The starting design is a 113-residue nanobody set against part of the Na+/K+-exchanging ATPase, the pump that trades sodium for potassium across animal cell membranes.

Target: MLQYALVHRDGEKRQIRTEQLVVGDIVEVKGGDRVPADIRVISAFGFKVDNSSLTGESEPQSRSAECTNENPLETRNIAFFSTNAVEGTCRGIVIYTGDRTVGPHSFSSK

Starting nanobody: QVQLQESGGGLVQPGGSLRLSCAASGTKLYDGLFGWYRQAPGKERELVASILNPIEIIYAESVEGRFTISRDNVKNTLYLQMNSLKPEDTAMYYCRDFDGLSWGQGTQVTVSS

The two are predicted to dock like this:
Amino acid sequence: MLQYALVHRDGEKRQIRTEQLVVGDIVEVKGGDRVPADIRVISAFGFKVDNSSLTGESEPQSRSAECTNENPLETRNIAFFSTNAVEGTCRGIVIYTGDRTVGPHSFSSK
Amino acid sequence: QVQLQESGGGLVQPGGSLRLSCAASGTKLYDGLFGWYRQAPGKERELVASILNPIEIIYAESVEGRFTISRDNVKNTLYLQMNSLKPEDTAMYYCRDFDGLSWGQGTQVTVSS
Repeated sequence: MLQYALVHRDGEKRQIRTEQLVVGDIVEVKGGDRVPADIRVISAFGFKVDNSSLTGESEPQSRSAECTNENPLETRNIAFFSTNAVEGTCRGIVIYTGDRTVGPHSFSSK
Repeated sequence: QVQLQESGGGLVQPGGSLRLSCAASGTKLYDGLFGWYRQAPGKERELVASILNPIEIIYAESVEGRFTISRDNVKNTLYLQMNSLKPEDTAMYYCRDFDGLSWGQGTQVTVSS
């Protein structure tokens, strides 16, 4: 299944395949999208994610630009690969791509 | 309006060091999300280092342990200390404000004997 992400490259928005994302790409995610990589949220407008595939939580979780916890799994400014955007929009920076394991490895970037 | 001005680039021998500076106006570095990117000829810009909040610093694997990002909130200036430079570090280096998606003009770093 091919998945695409909306990225800002060369001063324009482009759709590229998720596996072509690199660390440092700026992506936009909106309700209905699958989160295409581990991203650090830069700005968000009513942005909520369904983390049930990652954490088992059933309630949509708000994401925002504010770092609210030193633990990447608990902070509101990280959205994880393969979770689902439920509503709103966000813009974020790719910190890890789909070829890398989500979770414990993210903690070493501190 | 955010304006970013890079400086400190130049020609350096392999193993040498440089410190890049990015003077910011129209924003406060301590509140913002900033980073350094580089672009070698024929390649897309790539992230080198970012400072995303007071405790979150991210480096590209190719520069980890050699480069250090920092900021001086009094001078409102972002720095990139580059040590143990290699020829593959040759590129135009840009600072970027992630909130406004602004770029600086760039400063050239050339590592050659």

Every structure here is computed, and every outcome comes from comparing predicted interfaces, with nothing measured. Residues are numbered sequentially along each chain, without an antibody scheme, and belong to the binder unless labelled as the target's.

The nanobody uses both loops and framework. L33 in CDR1, L52 and I58 in CDR2, and F98 and L101 in CDR3 cover target strands bearing I26, R40, I42, R91, I93 and I95. In the framework, L47 rests on target V23 and G24, Y37 hydrogen-bonds to that glycine's backbone, and E44 and E61 pair with target arginines.

The first step makes three swaps, Y30R, N53G and G100S, and in the prediction they seem to help. In CDR2, N53 leans on target C67, whereas the glycine only grazes target R40. Positions 30 and 100 have no lasting contact before or after. Nearby, E56 gains a hydrogen bond to target N77 and L101 reaches target H8, while L33 leaves target R40 and E44 loses a salt bridge. No single swap can take the credit, and all three enter the working design.

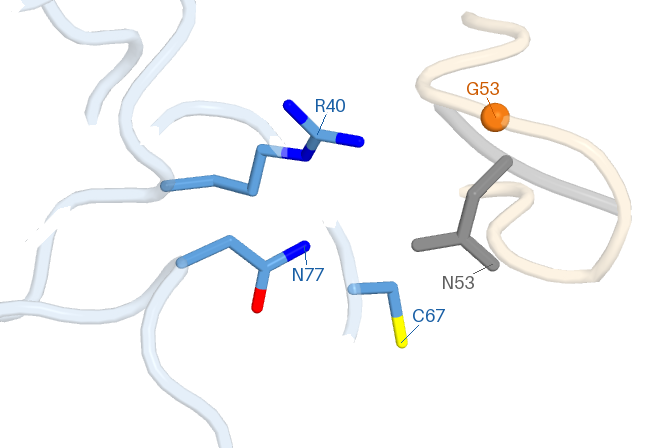
N53G beside target R40, C67 and N77, with the old side chain gray, the new one orange and target residues blue. These views use one predicted model apiece and draw its polar contacts as dashes; only those that persist from model to model count as bonds in the text.

The variant with L33I and I58Y is predicted to bind less strongly than the working design. L33 had been touching target I42, and I58 target I95, but the complex can no longer be placed reliably. Either earlier branching at 33 or a bulky ring at 58 could spoil the fit. Neither swap stays.

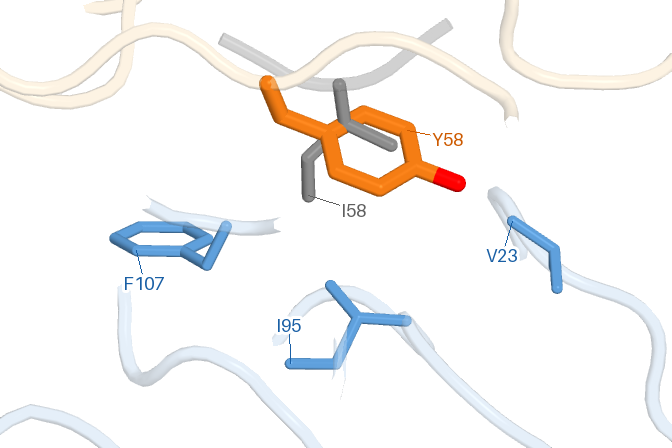
I58Y with target V23, I95 and F107.

Consider E56M, in CDR2. Predicted affinity is raised. The glutamate forms a salt bridge with target R40 and a hydrogen bond to target N77; methionine instead lies against target R40, I78 and F107. The binder shifts, returning L33 to target R40, loosening I58 from target I95 and breaking E61's salt bridge. A flexible, greasy side chain apparently suits this spot better than a charge. M56 is kept.

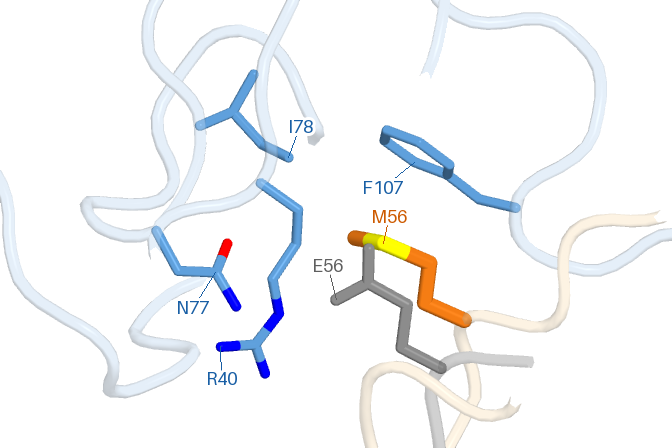
E56M with target R40, N77, I78 and F107.

Together, L52F, G53A and D99P appear highly detrimental to predicted binding. L52 had nestled against target R40 and I93, with a backbone hydrogen bond to that arginine, while G53 and D99 made only glancing contacts. No dependable arrangement emerges. Crowding in CDR2 or a stiffened CDR3 might be responsible, and all three are dropped.

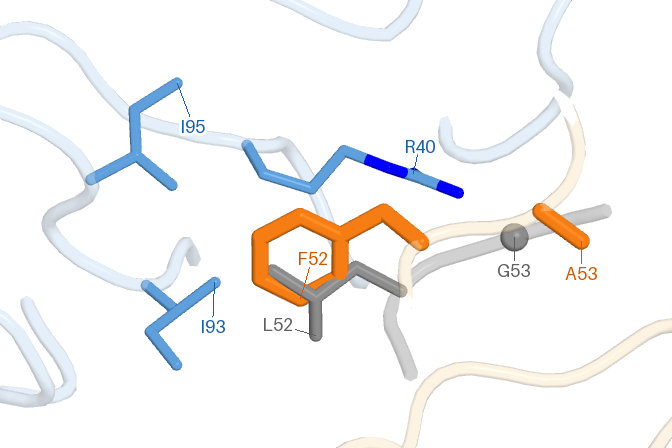
L52F and G53A near target R40, I93 and I95.

It seems that S100T, placed in the working design, is inconsequential for modelled binding. Neither side chain keeps up any contact with the target, so the extra methyl group probably has nothing to meet. Serine stays.

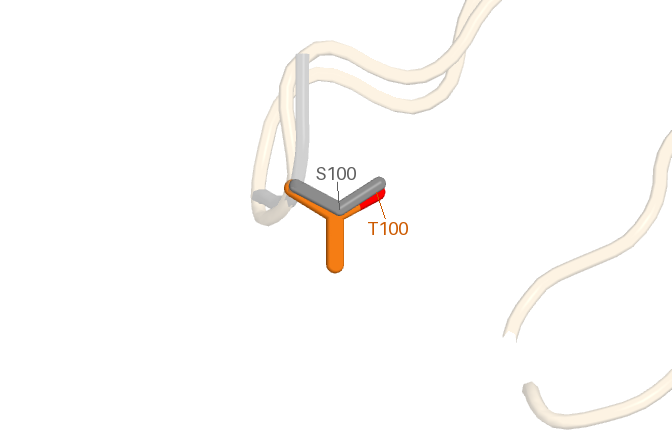
S100T, with no target residue close enough to draw.

With Y59R, the binder is expected to bind far less tightly. This CDR2 tyrosine has no persistent target contact, yet replacing it leaves the binder's position uncertain. The contacts don't explain this, though the ring may support the nanobody's own structure. Y59 remains.

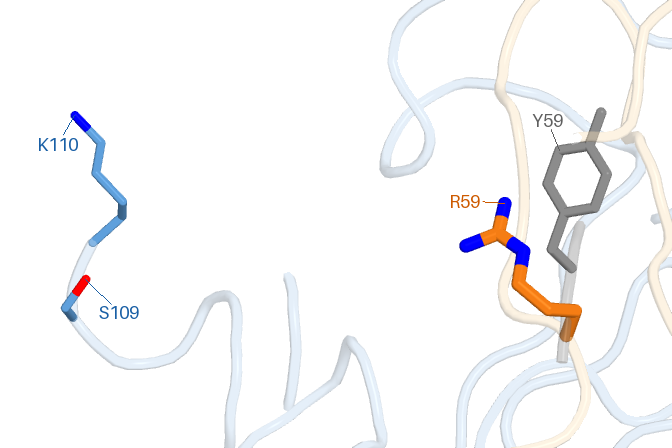
Y59R near target S109 and K110.

The L33D change seems to do nothing for predicted binding. Leucine rests against target R40, while aspartate forms a salt bridge with it and touches target I42. D99 gains a backbone hydrogen bond to target R91 as L52 loses its own to target R40. The gains and losses may cancel, and the working design keeps leucine.

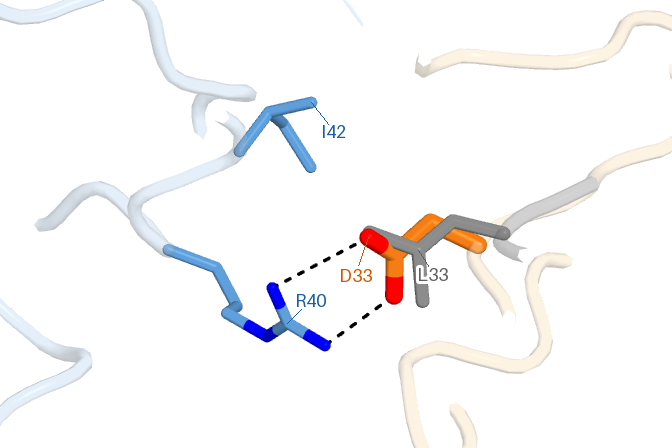
L33D with target R40 and I42.

The I58T variant is predicted to bind much less strongly than the working design. Isoleucine only brushes target V23 and I95 at this stage, but with threonine the model cannot settle on a placement. A hydroxyl may be unwelcome beside these nonpolar side chains, however light the contact. The swap is discarded.

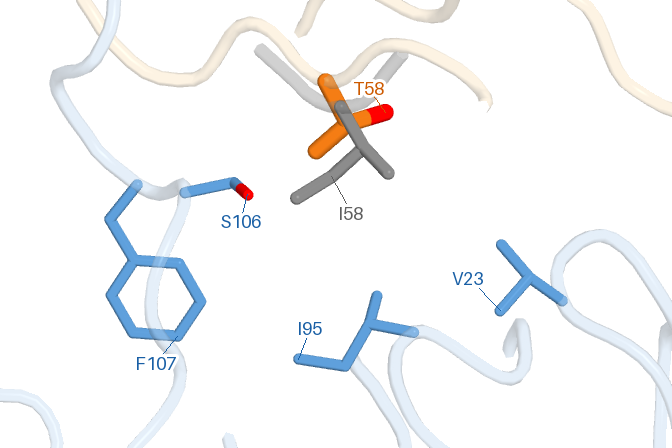
I58T laid onto the earlier design's pose, with target V23, I95, S106 and F107.

Now consider L33D together with D99L. Computed affinity is raised. D33 again pairs with target R40, and where D99 merely skimmed target I42 and R91, leucine sits against that isoleucine. E61 also regains its salt bridge to target R100. Since L33D alone was neutral, D99L seems to make the difference, at least alongside D33, plausibly by giving an oily residue an oily neighbor. Both are carried forward.

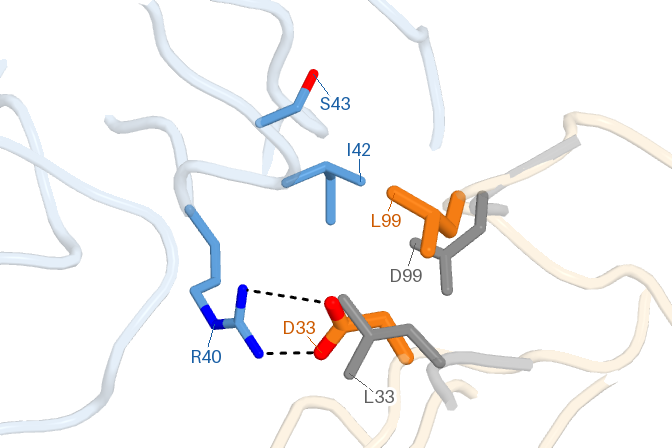
L33D and D99L with target R40, I42 and S43.

The pair G53W and F98S appears very detrimental to modelled binding. F98 had covered target I42 and I93, and G53 lay just within reach of target R40. The variant has no trustworthy binding position. Serine would strip away hydrophobic cover and tryptophan may not fit, but the effects cannot be separated. Both are dropped.

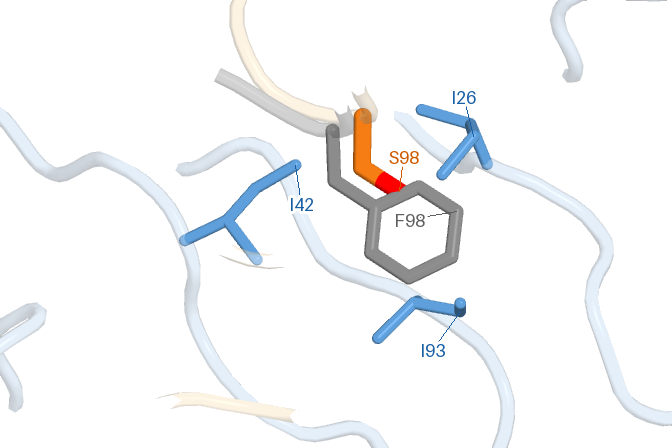
F98S with target I26, I42 and I93.

D31N and F98H, placed in the working design, seem inconsequential for predicted binding. Position 31 in CDR1 stays clear of the target. Histidine keeps phenylalanine's contacts with target I42 and I93 and adds target I26, suggesting that a more polar ring can do the same job. The working design is unchanged.

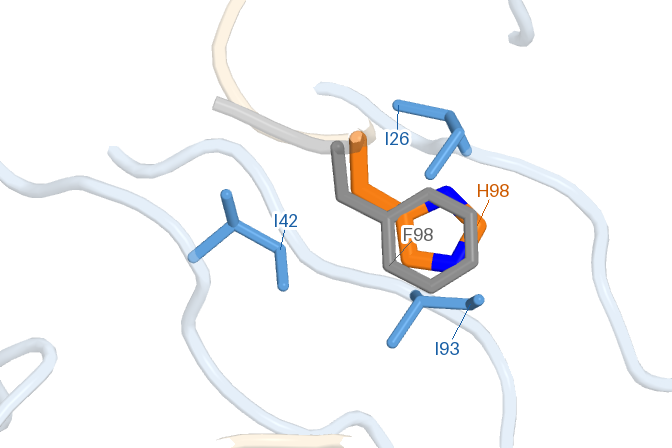
F98H with target I26, I42 and I93.

With D33N, binding is expected to be much weaker. Asparagine has nearly the same shape and still touches target I42, but the salt bridge to target R40 disappears, as does E61's to target R100. Leucine served earlier without a charge, so the likely problem is that asparagine offers the arginine neither charge pairing nor a greasy surface. D33 stays.

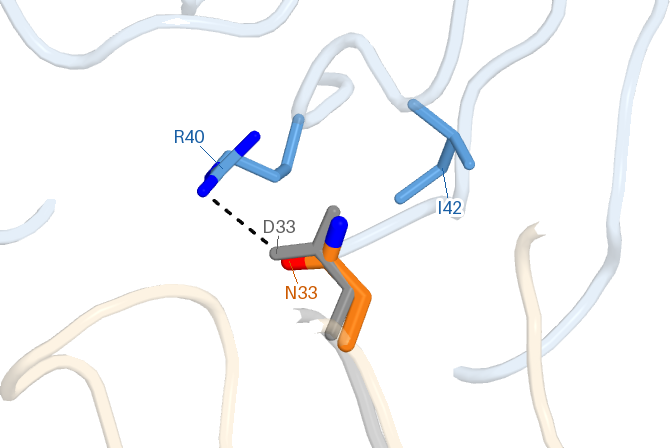
D33N with target R40 and I42.

The CDR3 swaps F98I, L99S and L101N seem to hurt predicted binding badly. Position 98 keeps target I42 but loses target I93, S99 hardly reaches target I42, and N101 gives up leucine's contacts with target H8 and I26. The binder shifts, and Y37 loses its hydrogen bond to target G24. The loop has probably shed too much nonpolar surface, and none of this is kept.

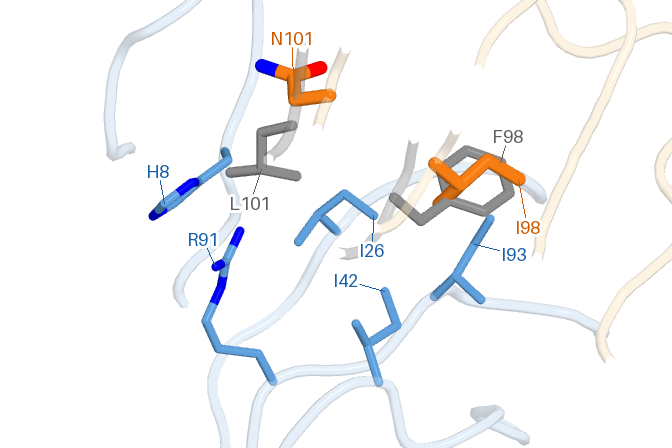
F98I and L101N with target H8, I26, I42, R91 and I93.

The F98L variant is predicted to bind more strongly than the working design. Leucine holds on to target I42 but not target I93, and D33 also slips off target I42. Those losses don't account for a gain; perhaps leucine simply fits more comfortably than a rigid ring. L98 joins the working design.

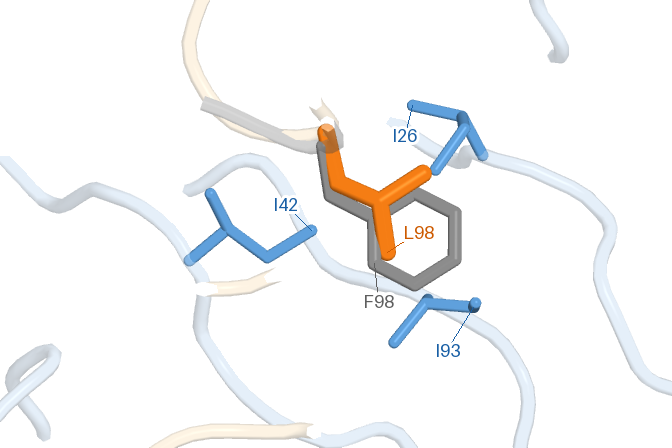
F98L with target I26, I42 and I93.

Consider L52I, I55N and L101V. Predicted affinity is sharply lowered. The original residues touch separate areas: L52 meets target R40 and I93, I55 meets target C67 and E70, and L101 meets target H8, I26 and R91. With all three altered, the modelled complex becomes unreliable. Changed branching, added polarity or shorter reach could each matter, and the set is dropped.

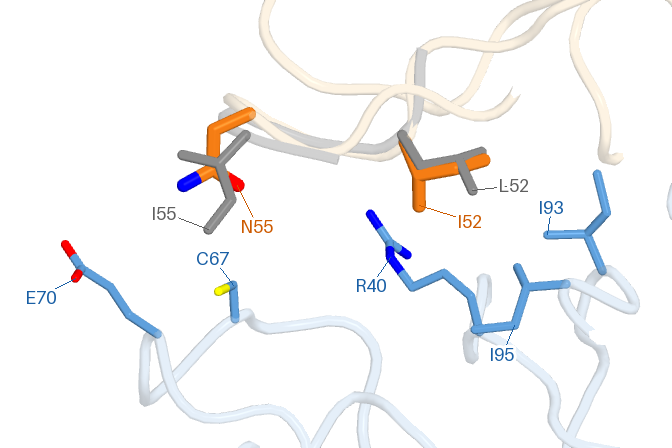
L52I and I55N laid onto the earlier design's pose, with target R40, C67, E70, I93 and I95.

Combined, S50N, L98H and L101K appear strongly detrimental to computed binding, and no convincing placement is found. S50 had lightly touched target I93, and L98 target I42. Histidine at 98 was tolerated earlier, so suspicion leans toward the other swaps, including a lysine that would put positive charge near target R91. None is kept.

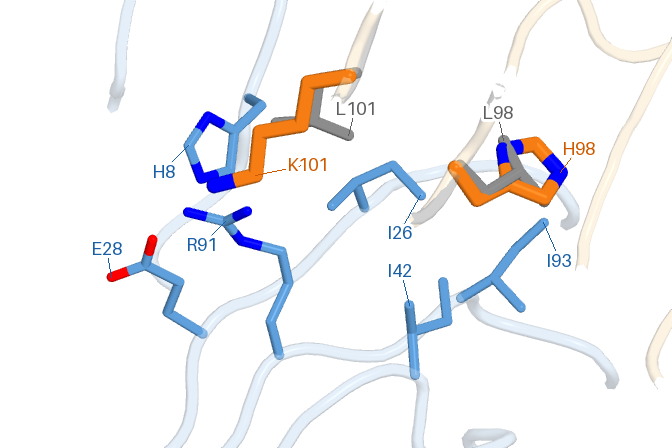
L101K and L98H laid onto the earlier design's pose, with target H8, I26, E28, I42, R91 and I93.

In the working design, I55V, I58L and L101Y together seem highly unfavorable to predicted binding. Valine leaves target C67 and E70 and only grazes target K110, while L58 keeps the contact with target I95. Tyrosine hydrogen-bonds to target H8 and R91 but loses target I26. New hydrogen bonds evidently don't guarantee a better interface, though no one swap can be blamed. All three are discarded.

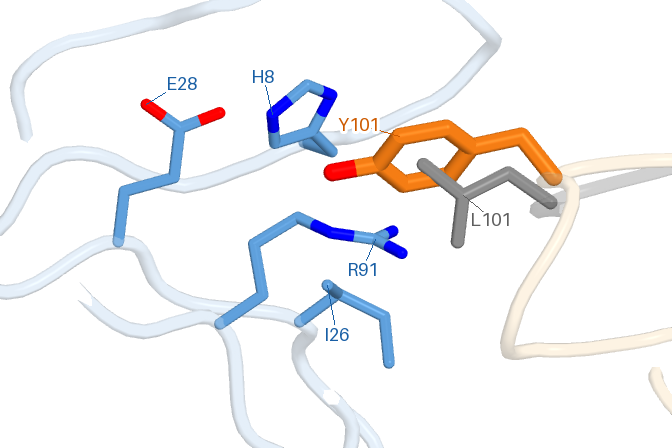
L101Y with target H8, I26, E28 and R91.

With L52Y and G53T, the binder is expected to bind far less tightly. Leucine's seat on target R40 and I93 gives way to an uncertain placement. This echoes the earlier variant with a ring at 52 and a side chain at 53, and suggests limited room at one or both. L52 and G53 remain.

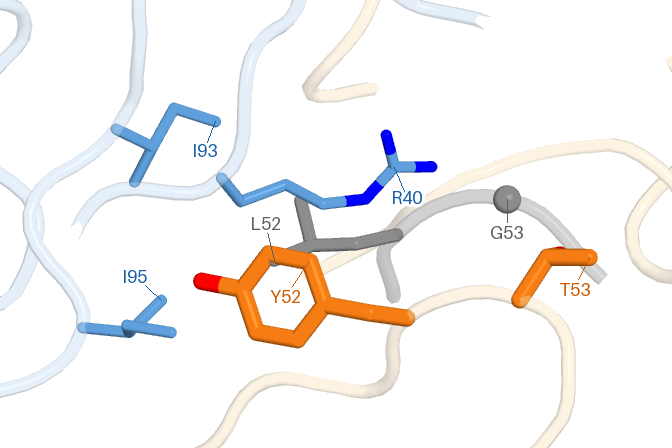
L52Y and G53T with target R40, I93 and I95.

The L101P change seems to hurt greatly in the prediction, leaving the binder without a well-defined position. Proline would lack leucine's reach across target H8, I26 and R91, and would also constrain the CDR3 backbone. Either could explain the loss, and leucine stays.

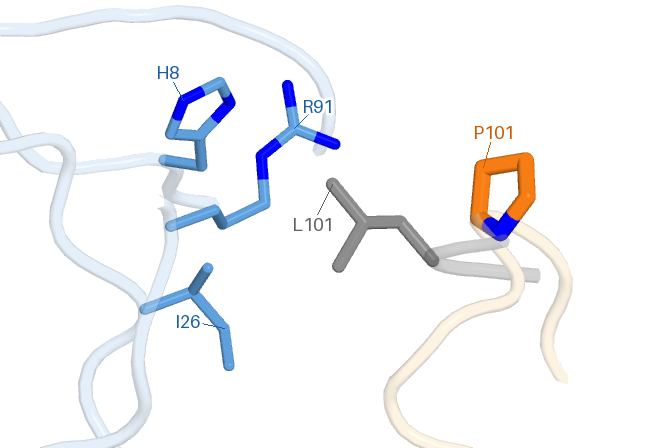
L101P with target H8, I26 and R91.

The best design overall carries Y30R, L33D, N53G, E56M, F98L, D99L and G100S. Its predicted binding is far better than the start's, and its interface is modelled with confidence.

Final nanobody: QVQLQESGGGLVQPGGSLRLSCAASGTKLRDGDFGWYRQAPGKERELVASILGPIMIIYAESVEGRFTISRDNVKNTLYLQMNSLKPEDTAMYYCRDLLSLSWGQGTQVTVSS

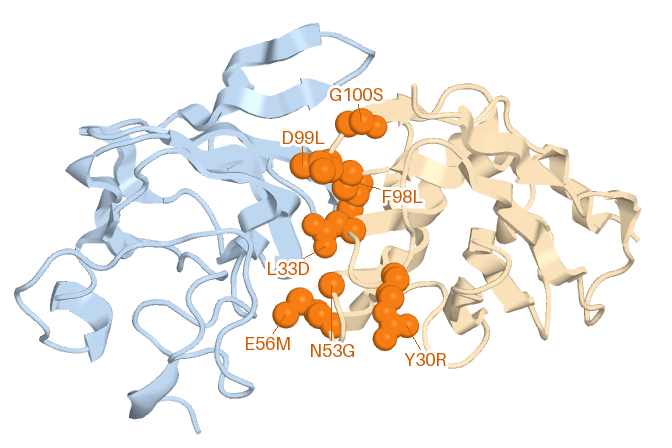
The whole final complex, with the target pale blue, the binder pale orange and side chains that differ from the start as orange spheres.

For this target, the predictions favor mostly nonpolar side chains over its isoleucine-rich strands. That means leucines at 98 and 99 against target I42, L101 across target H8, I26 and R91, and L52 against target R40 and I93. M56 and I58 both end up on target I95, and I55 lies against target C67 and E70. The charge worth keeping is D33, paired with target R40. In the framework, Y37 and L47 hold the target's V23–G24 edge, although neither was varied.

The predictions argue against asparagine at 33, threonine at 58, arginine at 59 and proline at 101, each very costly on its own. Enlarging 52 and 53, or making CDR3's contact residues small and polar, also looks risky, though that evidence comes only from combined swaps.